What makes a minibinder better against an alkylhydroperoxidase from Halobacteria?

The target is an alkylhydroperoxidase from Halobacteria, and the sequence shown may be one domain of it: MVSNETADEIQEYLGVVPSWIEALPDSAADHSWSVVRDLQLGETELTRREKALVAVGAGAAIQCPYCIHFHREEAKLEEVTEAELAEAFAVAGTVRNFSTVLHGAEIDHEEFEAETESIVDHINEQQAAAPGDD
The binder is a minibinder of 94 residues, and its starting sequence is: GLRAFLASLKDNPDLRDLVRDLIRQLRFFYDASHDPGASAETVARKFKWARTAVDRAHRRHPGNATIASFYDQTEGDDEAAFRRLYLEIEAALQ

In silico complex, binder last:
């Protein structure tokens, strides 16, 4: 249960105290709301649009129907289009696909890290060599 | 000017999204600062969020003269300056 003060604040921001907040244990409920308010709803390094896209992608990747529904609707409030949502889901899918391949093939983690650094170096070199692409 | 800048945002989605957030946070702060029912904590939080939106736009677009003007007008955490900026933008959107 959230405190009465927190319940009033949730009503201000959401218009309702959702059942998924009421399901939280008393010891975590007010703090958990503060995280939602300040990280998800507030202005941070990422915009709310960017955070909604992260959340919808994460929800899709873990296959959480609650998360997909909520964050799809949240993303629409930030004027995310159906085409952009489809891309976010597709990106989440590529992450899962390659996670499966990496683990199935038992790719050596140190080798993977070295390859990643080499790829980044290559990309940086390409960007330095083509400064007129602006 | 400001009207031309606002009209041009449709052609730059990243800048449009940053400015939309900025305008929204200025409005939320403006409304809270004029609401006798709003707590000091609520007003301070909305001020911080408006500050963040202005700073973020400037950081991501440091060469944009209009964004630089928003940043310069609001330098020093002057709440009155944030309210004036909101009213200026609102007038330009008319």
């Amino acid at each position: 249960m959230v405190s009465n003060e927190t319940a009033d604040e949730i009503q201000e921001y959401l218009g309702v105290v959702p059942s998924w907040i009421e399901a939280l244990p008393d010891s975590a409920a007010d703090h958990s709301w503060s995280v939602v308010r300040d990280l998800q709803l507030g202005e941070t390094e990422l915009t709310r649009r960017e955070k909604a896209l992260v959340a919808v992608g994460a929800g899709a990747a873990i296959q959480c129907p609650y998360c997909i529904h909520f964050h799809r609707e949240e993303a629409k409030l930030e004027e995310v289009t159906e085409a952009e949502l489809a891309e976010a889901f597709a990106v989440a899918g590529t992450v899962r696909n390659f996670s499966t391949v990496l683990h199935g093939a038992e790719i050596d983690h140190e080798e993977f890290e070295a390859e990643t650094e080499s790829i980044v170096d290559h990309i940086n070199e390409q960007q330095a060599a083509a400064p007129g692409d602006d | 000017g400001l009207r031309a800048f606002l009209a041009s945002l449709k052609d730059n989605p990243d800048l449009r999204d940053l400015v939309r957030d900025l305008i929204r946070q200025l409005r939320f702060f403006y409304d809270a600062s004029h609401d006798p029912g709003a707590s000091a904590e609520t007003v301070a939080r909305k001020f911080k969020w408006a500050r963040t939106a202005v700073d973020r736009a400037h950081r991501r677009h440091p060469g944009n003269a209009t964004i630089a003007s928003f940043y310069d007008q609001t330098e020093g955490d002057d709440e009155a300056a944030f309210r004036r900026l909101y009213l200026e933008i609102e007038a330009a959107l008319q």
Nothing here has been measured in a laboratory: the structures are computed, and each effect is called from a structure prediction model's own scoring of the interface, so whether any of these designs really binds is unknown.

Is the Arg24→Tyr/Arg45→Tyr variant predicted to bind the target less well than the starting design? Yes, far weaker binding is predicted. In the starting design, Arg24 on the binder's second helix forms a salt bridge with target Glu78, and Arg45 on the third helix forms one with target Glu9 while lying against target Arg37. Tyrosine is aromatic but uncharged, so losing both bridges probably hurts. The model settles on no reliable pose for the variant, and the pair can't be separated.

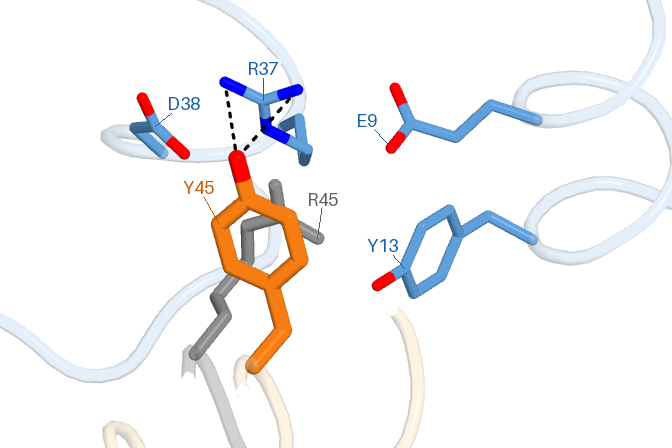
Arg45→Tyr, with the old binder side chain in gray, the new one in orange and target residues Glu9, Tyr13, Arg37 and Asp38 in blue. The close-ups each come from a single predicted structure, whose polar contacts are dashed; the text follows the consensus of the predictions, so the two can differ.

In which direction does Arg20→His/Arg45→Leu push predicted binding? Sharply downward. Binder Arg20, on the second helix, bridges target Glu78 and Glu79 and hydrogen-bonds to the backbone of Glu78; Arg45 holds Glu9 as before. Leucine has no charge and histidine is mostly neutral at ordinary pH, so the acidic target residues probably lose their partners. Again there is no trustworthy pose, and the blame can't be divided.

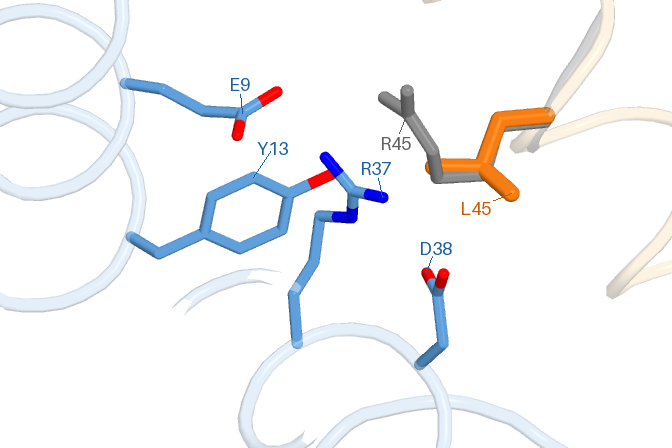
Arg45→Leu, laid onto the earlier design's pose, near target Glu9, Tyr13, Arg37 and Asp38.

Does Arg60→Phe render the binder less effective at binding the target, by prediction? Yes, far less effective. Arg60 sits on the binder's third helix, where it forms a salt bridge with target Glu50 and a hydrogen bond to the backbone of target Glu45. Phenylalanine can do neither, which probably explains the drop. This edit stands alone, so the loss belongs to position 60, although the new side chain's placement can't be read with confidence.

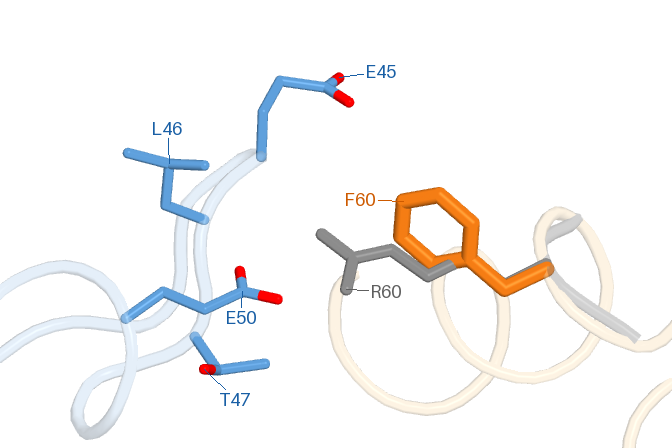
Arg60→Phe, laid onto the earlier design's pose, near target Glu45, Leu46, Thr47 and Glu50.

Is the Arg24→Lys/Arg45→Asn variant predicted to bind less well than the working design, which is still the starting one? Yes, much weaker binding is predicted. Lysine keeps the positive charge at position 24, facing target Glu78, whereas asparagine removes it at position 45, facing target Glu9. The loss of charge at 45 is the likelier culprit, but the edits came together and the model gives no dependable pose to check.

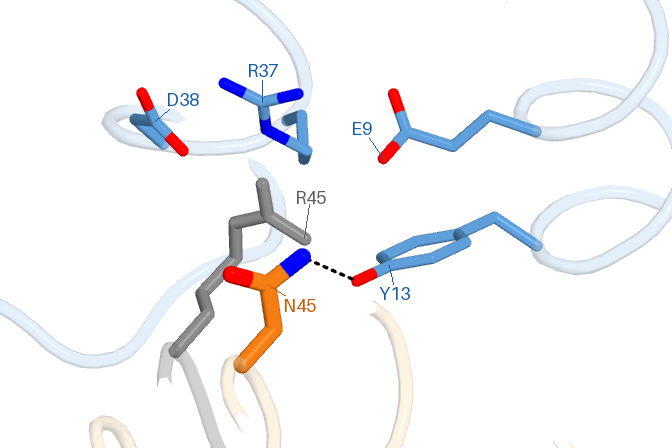
Arg45→Asn, near target Glu9, Tyr13, Arg37 and Asp38.

In which direction does Arg59→His push predicted binding? Far downward. Arg59, on the binder's third helix, has one partner, a salt bridge with target Glu45. Histidine is smaller and mostly uncharged, so that bridge is probably weakened or lost. One bridge seems a thin explanation for so large a fall, and without a reliable pose the contacts don't settle it.

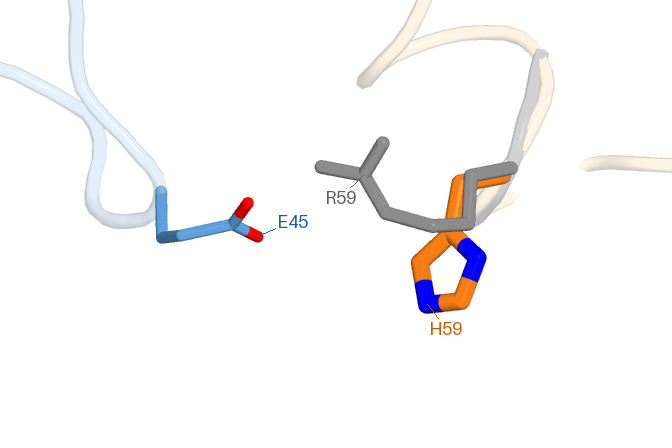
Arg59→His, laid onto the earlier design's pose, near target Glu45.

Does Arg16→Lys/Leu18→Asn render the binder less effective at binding the target, by prediction? No, more effective, and both edits are carried forward. On the second helix, Arg16 has no steady contact with the target, while Lys16 forms a salt bridge with target Glu79. Position 18 only grazes target Thr47 before and after. Nearby, binder Asp17 now also rests against Thr47, and Asp21 against target Glu43. The opposite charges of Lys16 and Glu79 may help, but the pair doesn't show which edit matters.

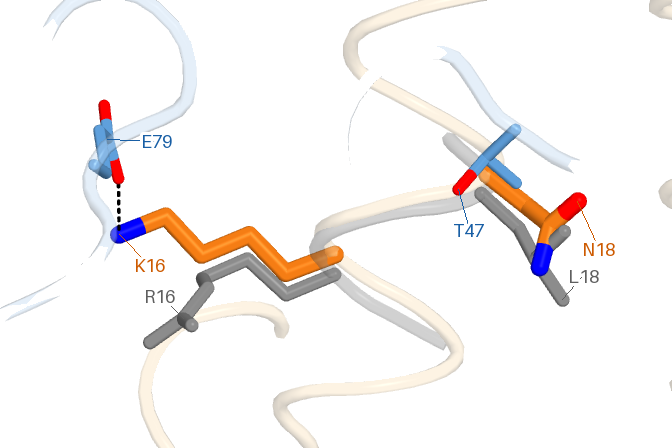
Arg16→Lys and Leu18→Asn, near target Thr47 and Glu79.

Is the Ala53→His/Arg56→Phe variant predicted to bind less well than this new working design? Yes, far weaker binding is predicted. On the third helix, the small Ala53 lightly touches target Glu43. Arg56 does much more: it bridges Glu43, hydrogen-bonds to the backbone of target Thr44 and Leu46, and lies against Leu46 and Thr47. Phenylalanine can't replace those polar contacts, a probable cause of the loss, though His53 may contribute. No firm pose emerges.

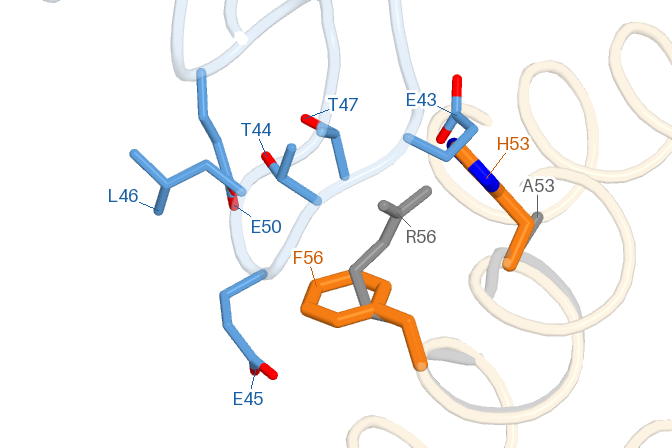
Ala53→His and Arg56→Phe, laid onto the earlier design's pose, near target Glu43, Thr44, Glu45, Leu46, Thr47 and Glu50.

In which direction does Arg20→His push predicted binding when made alone? Downward. Arg20 bridges target Glu78 and Glu79, and His20 makes no steady contact at all. The simplest inference is that this acidic pair wants a full positive charge. Contacts elsewhere go too: binder Asp21 loses its hold on target Glu43 and the backbone of Arg48, and binder Lys46 loses its salt bridge with target Glu12.

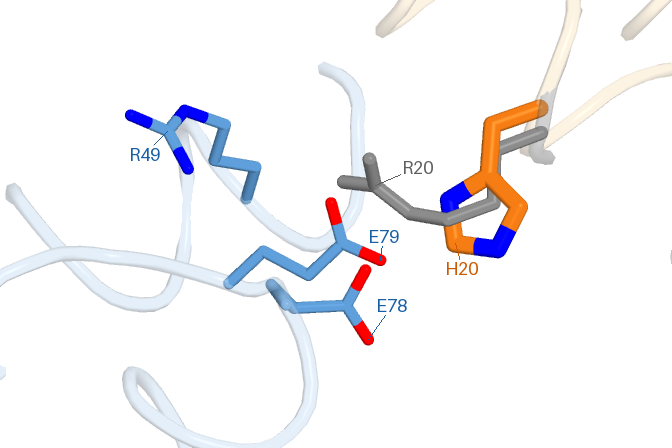
Arg20→His, near target Arg49, Glu78 and Glu79.

Does Ala53→Val render the binder less effective at binding the target, by prediction? No, more effective, and Val53 joins the working design. Where Ala53 only brushed target Glu43, the larger valine lies firmly against it. Added bulk that fills space beside Glu43 is a reasonable explanation. Binder Asp21 also gains contact with target Arg48, and binder Arg56 with target Glu45.

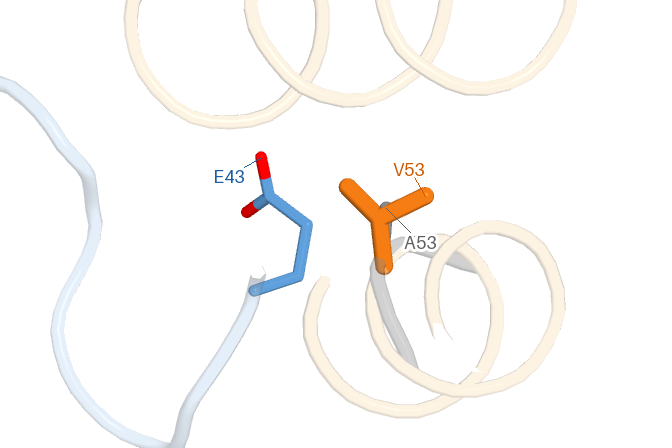
Ala53→Val, near target Glu43.

Is the Lys46→Glu/His61→Phe variant predicted to bind less well than the working design? No, better binding is predicted, and both edits are kept. On the third helix, Lys46 forms a salt bridge with target Glu12; Glu46 gives that up for a hydrogen bond to target Tyr13. Position 61, in a loop, has no steady target contact either way. Trading a salt bridge for a hydrogen bond isn't an obvious gain, so the contacts don't explain the improvement, and neither edit can claim it.

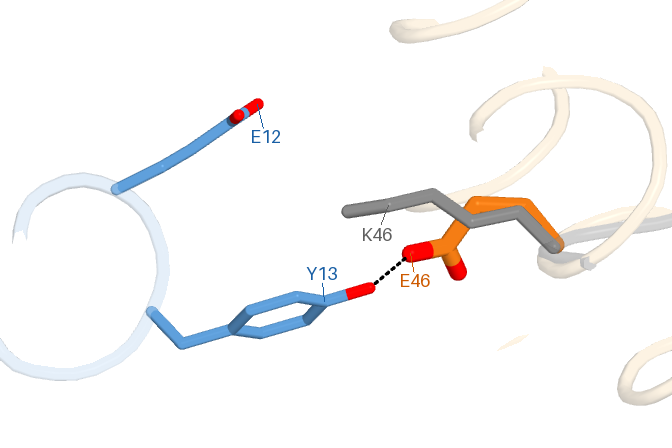
Lys46→Glu, near target Glu12 and Tyr13.

In which direction does Arg56→Phe/Arg59→Phe push predicted binding? Steeply downward. Arg56 bridges target Glu43 and hydrogen-bonds to the backbone of Thr44 and Leu46, while Arg59 bridges target Glu45. Two aromatic rings bring no charge to this acidic stretch, which probably accounts for the loss. The model offers no reliable pose, and the two positions can't be told apart.

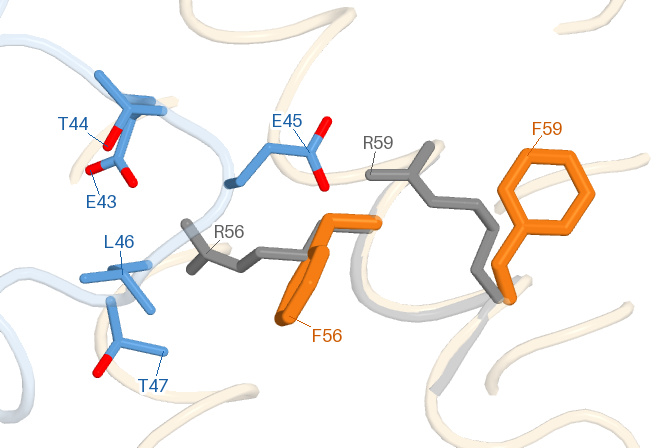
Arg56→Phe and Arg59→Phe, laid onto the earlier design's pose, near target Glu43, Thr44, Glu45, Leu46 and Thr47.

Does Glu46→Ile render the binder less effective at binding the target, by prediction? Yes, less effective. Glu46 hydrogen-bonds to target Tyr13; Ile46 merely grazes it, since its side chain has no polar group. Losing that bond is the likely reason. Two new contacts, binder Arg24 to the backbone of target Leu77 and binder Phe28 against Tyr13, don't make up for it.

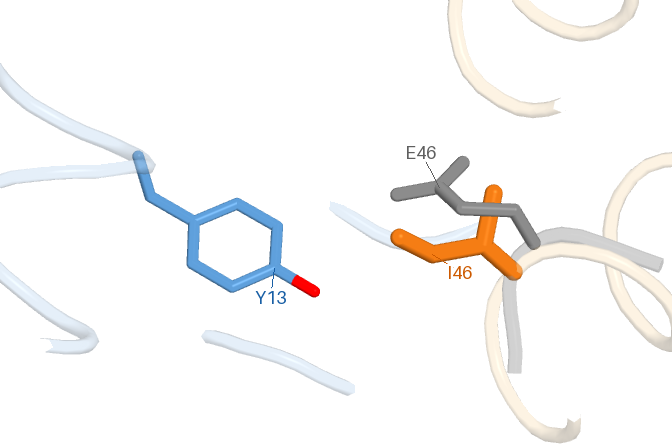
Glu46→Ile, near target Tyr13.

Is the Lys16→Leu variant predicted to bind less well than the working design? No, comparable binding is predicted, and the working design keeps Lys16. Leucine has no charge, so the salt bridge with target Glu79 disappears, and binder Arg20 loses its bridge to target Glu78 as well. That the prediction barely moves suggests the Lys16 bridge adds little here.

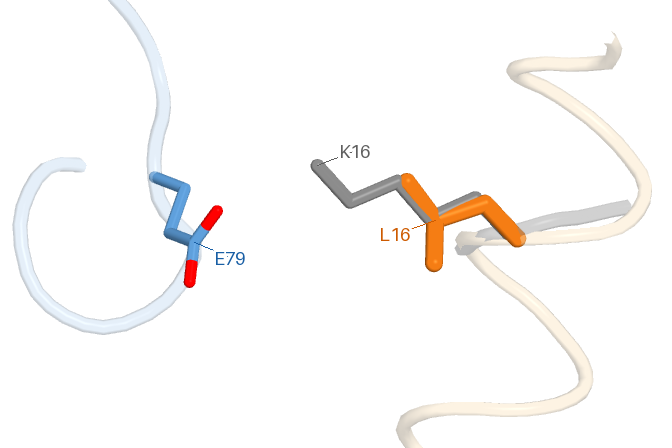
Lys16→Leu, near target Glu79.

In which direction does Trp49→Arg/Thr52→Ala push predicted binding? Far downward. Trp49, on the third helix, spreads over target Tyr13, Arg37, Asp38, Gly42 and Glu43. Arg49 finds a salt bridge with Asp38 and hydrogen bonds to Tyr13 and the backbone of Arg37, but it also puts like charge beside Arg37. Thr52 touches Glu43 and Thr44, whereas Ala52 barely reaches Glu43. Losing the broad aromatic surface is the likeliest cause, though the edits are not separated.

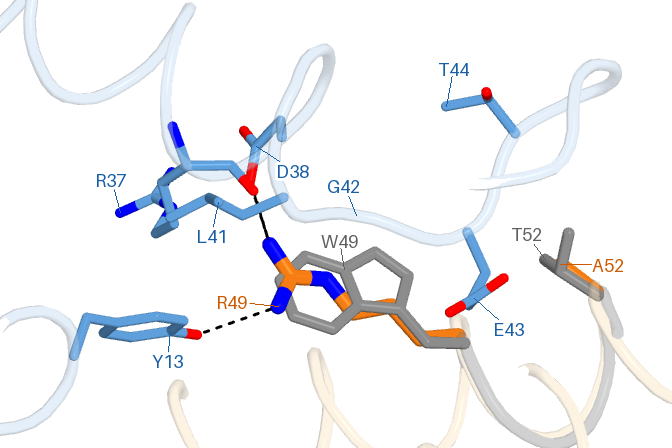
Trp49→Arg and Thr52→Ala, near target Tyr13, Arg37, Asp38, Leu41, Gly42, Glu43 and Thr44.

Does Asp17→Thr/Arg45→Asp render the binder less effective at binding the target, by prediction? Yes, far less effective. Asp17 hydrogen-bonds to target Thr47 and lies against Thr47 and Arg49; Thr17 only skims Arg49. Arg45 bridges target Glu9 and hydrogen-bonds to Tyr13, while Asp45 sits near Glu9 and Asp38 with the same negative charge. That repulsion probably hurts, but Thr17 may share the blame. Binder Lys16 and Asp21 also lose contacts, and a new hydrogen bond from binder Thr42 to target Glu12 doesn't compensate.

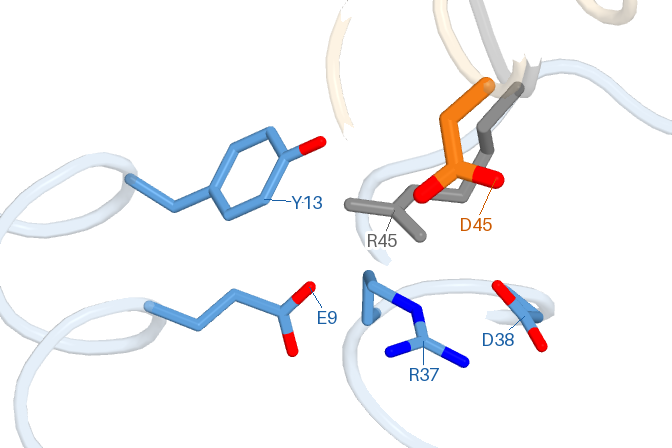
Arg45→Asp, near target Glu9, Tyr13, Arg37 and Asp38.

Is the Arg59→Leu variant predicted to bind less well than the working design? No, about equal binding is predicted, so Arg59 stays. The salt bridge with target Glu45 is gone, and Leu59 makes no steady contact. The bridge therefore seems dispensable in this design. Why histidine here fared so badly in the starting design is not something the contacts explain.

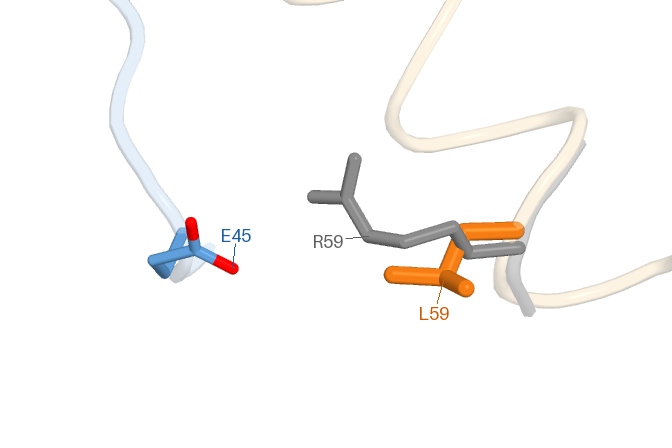
Arg59→Leu, near target Glu45.

In which direction does Asp17→Tyr/Arg56→Ser push predicted binding? Far downward. Asp17 would give up its contacts with target Thr47 and Arg49, and Arg56 its bridge to target Glu43. Serine is short and uncharged, so it can't replace that bridge, a probable part of the loss. The bulky tyrosine may matter too; with no dependable pose, the shares stay unknown.

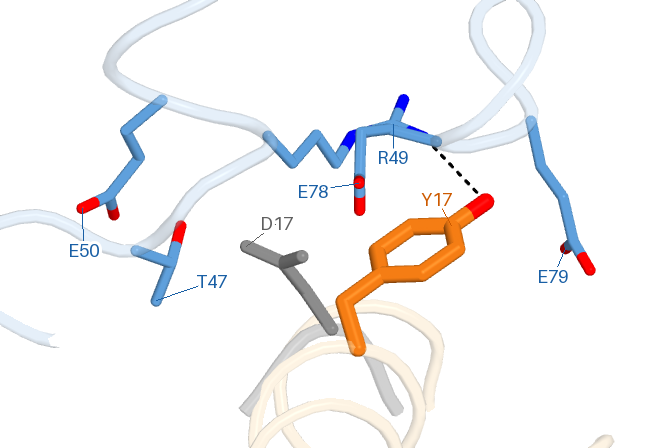
Asp17→Tyr, near target Thr47, Arg49, Glu50, Glu78 and Glu79.

Does Arg20→His/Arg56→Lys render the binder less effective at binding the target, by prediction? Yes, less effective. Lys56 keeps the salt bridge with target Glu43 and the hydrogen bonds to the backbone of Thr44 and Leu46, losing only its contact with Thr47. His20 just skims target Glu79 and drops both bridges. Since His20 alone also lowered the prediction, it is the likelier cause, though Lys56 isn't cleared.

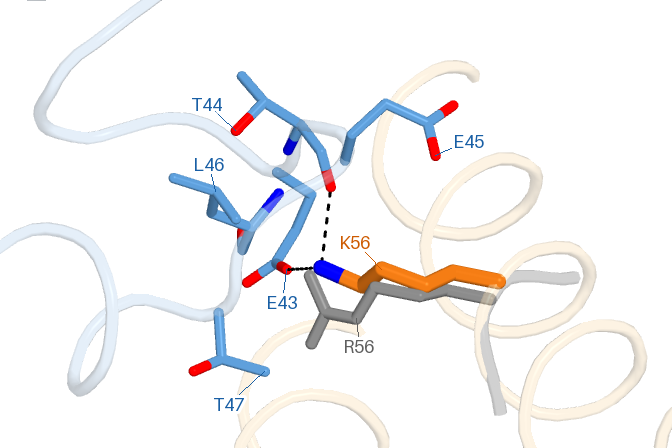
Arg56→Lys, near target Glu43, Thr44, Glu45, Leu46 and Thr47.

Which design comes out on top? The one carrying Arg16→Lys, Leu18→Asn, Lys46→Glu, Ala53→Val and His61→Phe, predicted to bind far better than the starting design: GLRAFLASLKDNPDLKDNVRDLIRQLRFFYDASHDPGASAETVAREFKWARTVVDRAHRRFPGNATIASFYDQTEGDDEAAFRRLYLEIEAALQ

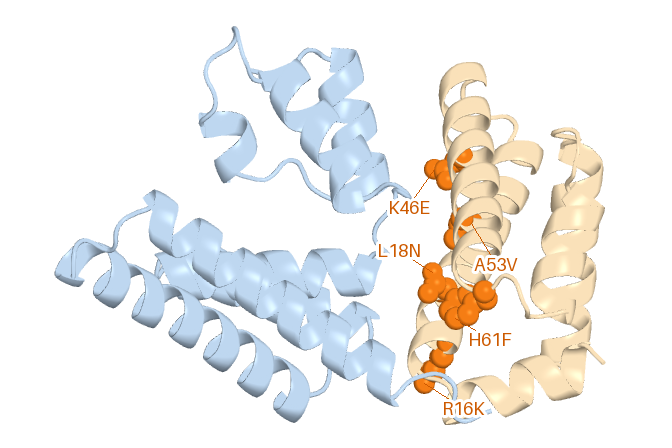
The whole final complex, with the target in pale blue, the binder in pale orange and the side chains that differ from the start as orange spheres.

What, then, does this target want from a binder? The predictions favor two helices that present positive charge to its acidic residues. Arg20 suits Glu78 and Glu79, and Arg60 suits Glu50 and the backbone of Glu45; single edits support both. Arg45, facing Glu9, also looks important: tyrosine, leucine, asparagine and aspartate all did far worse there, though always alongside another edit. Position 56 seems to need a long, positive side chain for Glu43, and phenylalanine and serine look poor, again only in pairs. Arg24 is less certain, as it was never changed alone.

Between these charges, the predictions favor valine over alanine at 53, against Glu43, and glutamate over isoleucine at 46, beside Tyr13. A broad aromatic at 49, threonine at 52 and aspartate at 17 look worth keeping, with the doubt that paired edits leave. Not every salt bridge pays: leucine does about as well as lysine at 16 and as arginine at 59, though histidine at 59 is best avoided. What Asn18 and Phe61 contribute remains open. Above all, the predictions advise against placing negative charge beside Glu9 and Asp38, or swapping the arginines that hold acidic residues for neutral side chains without testing each position alone.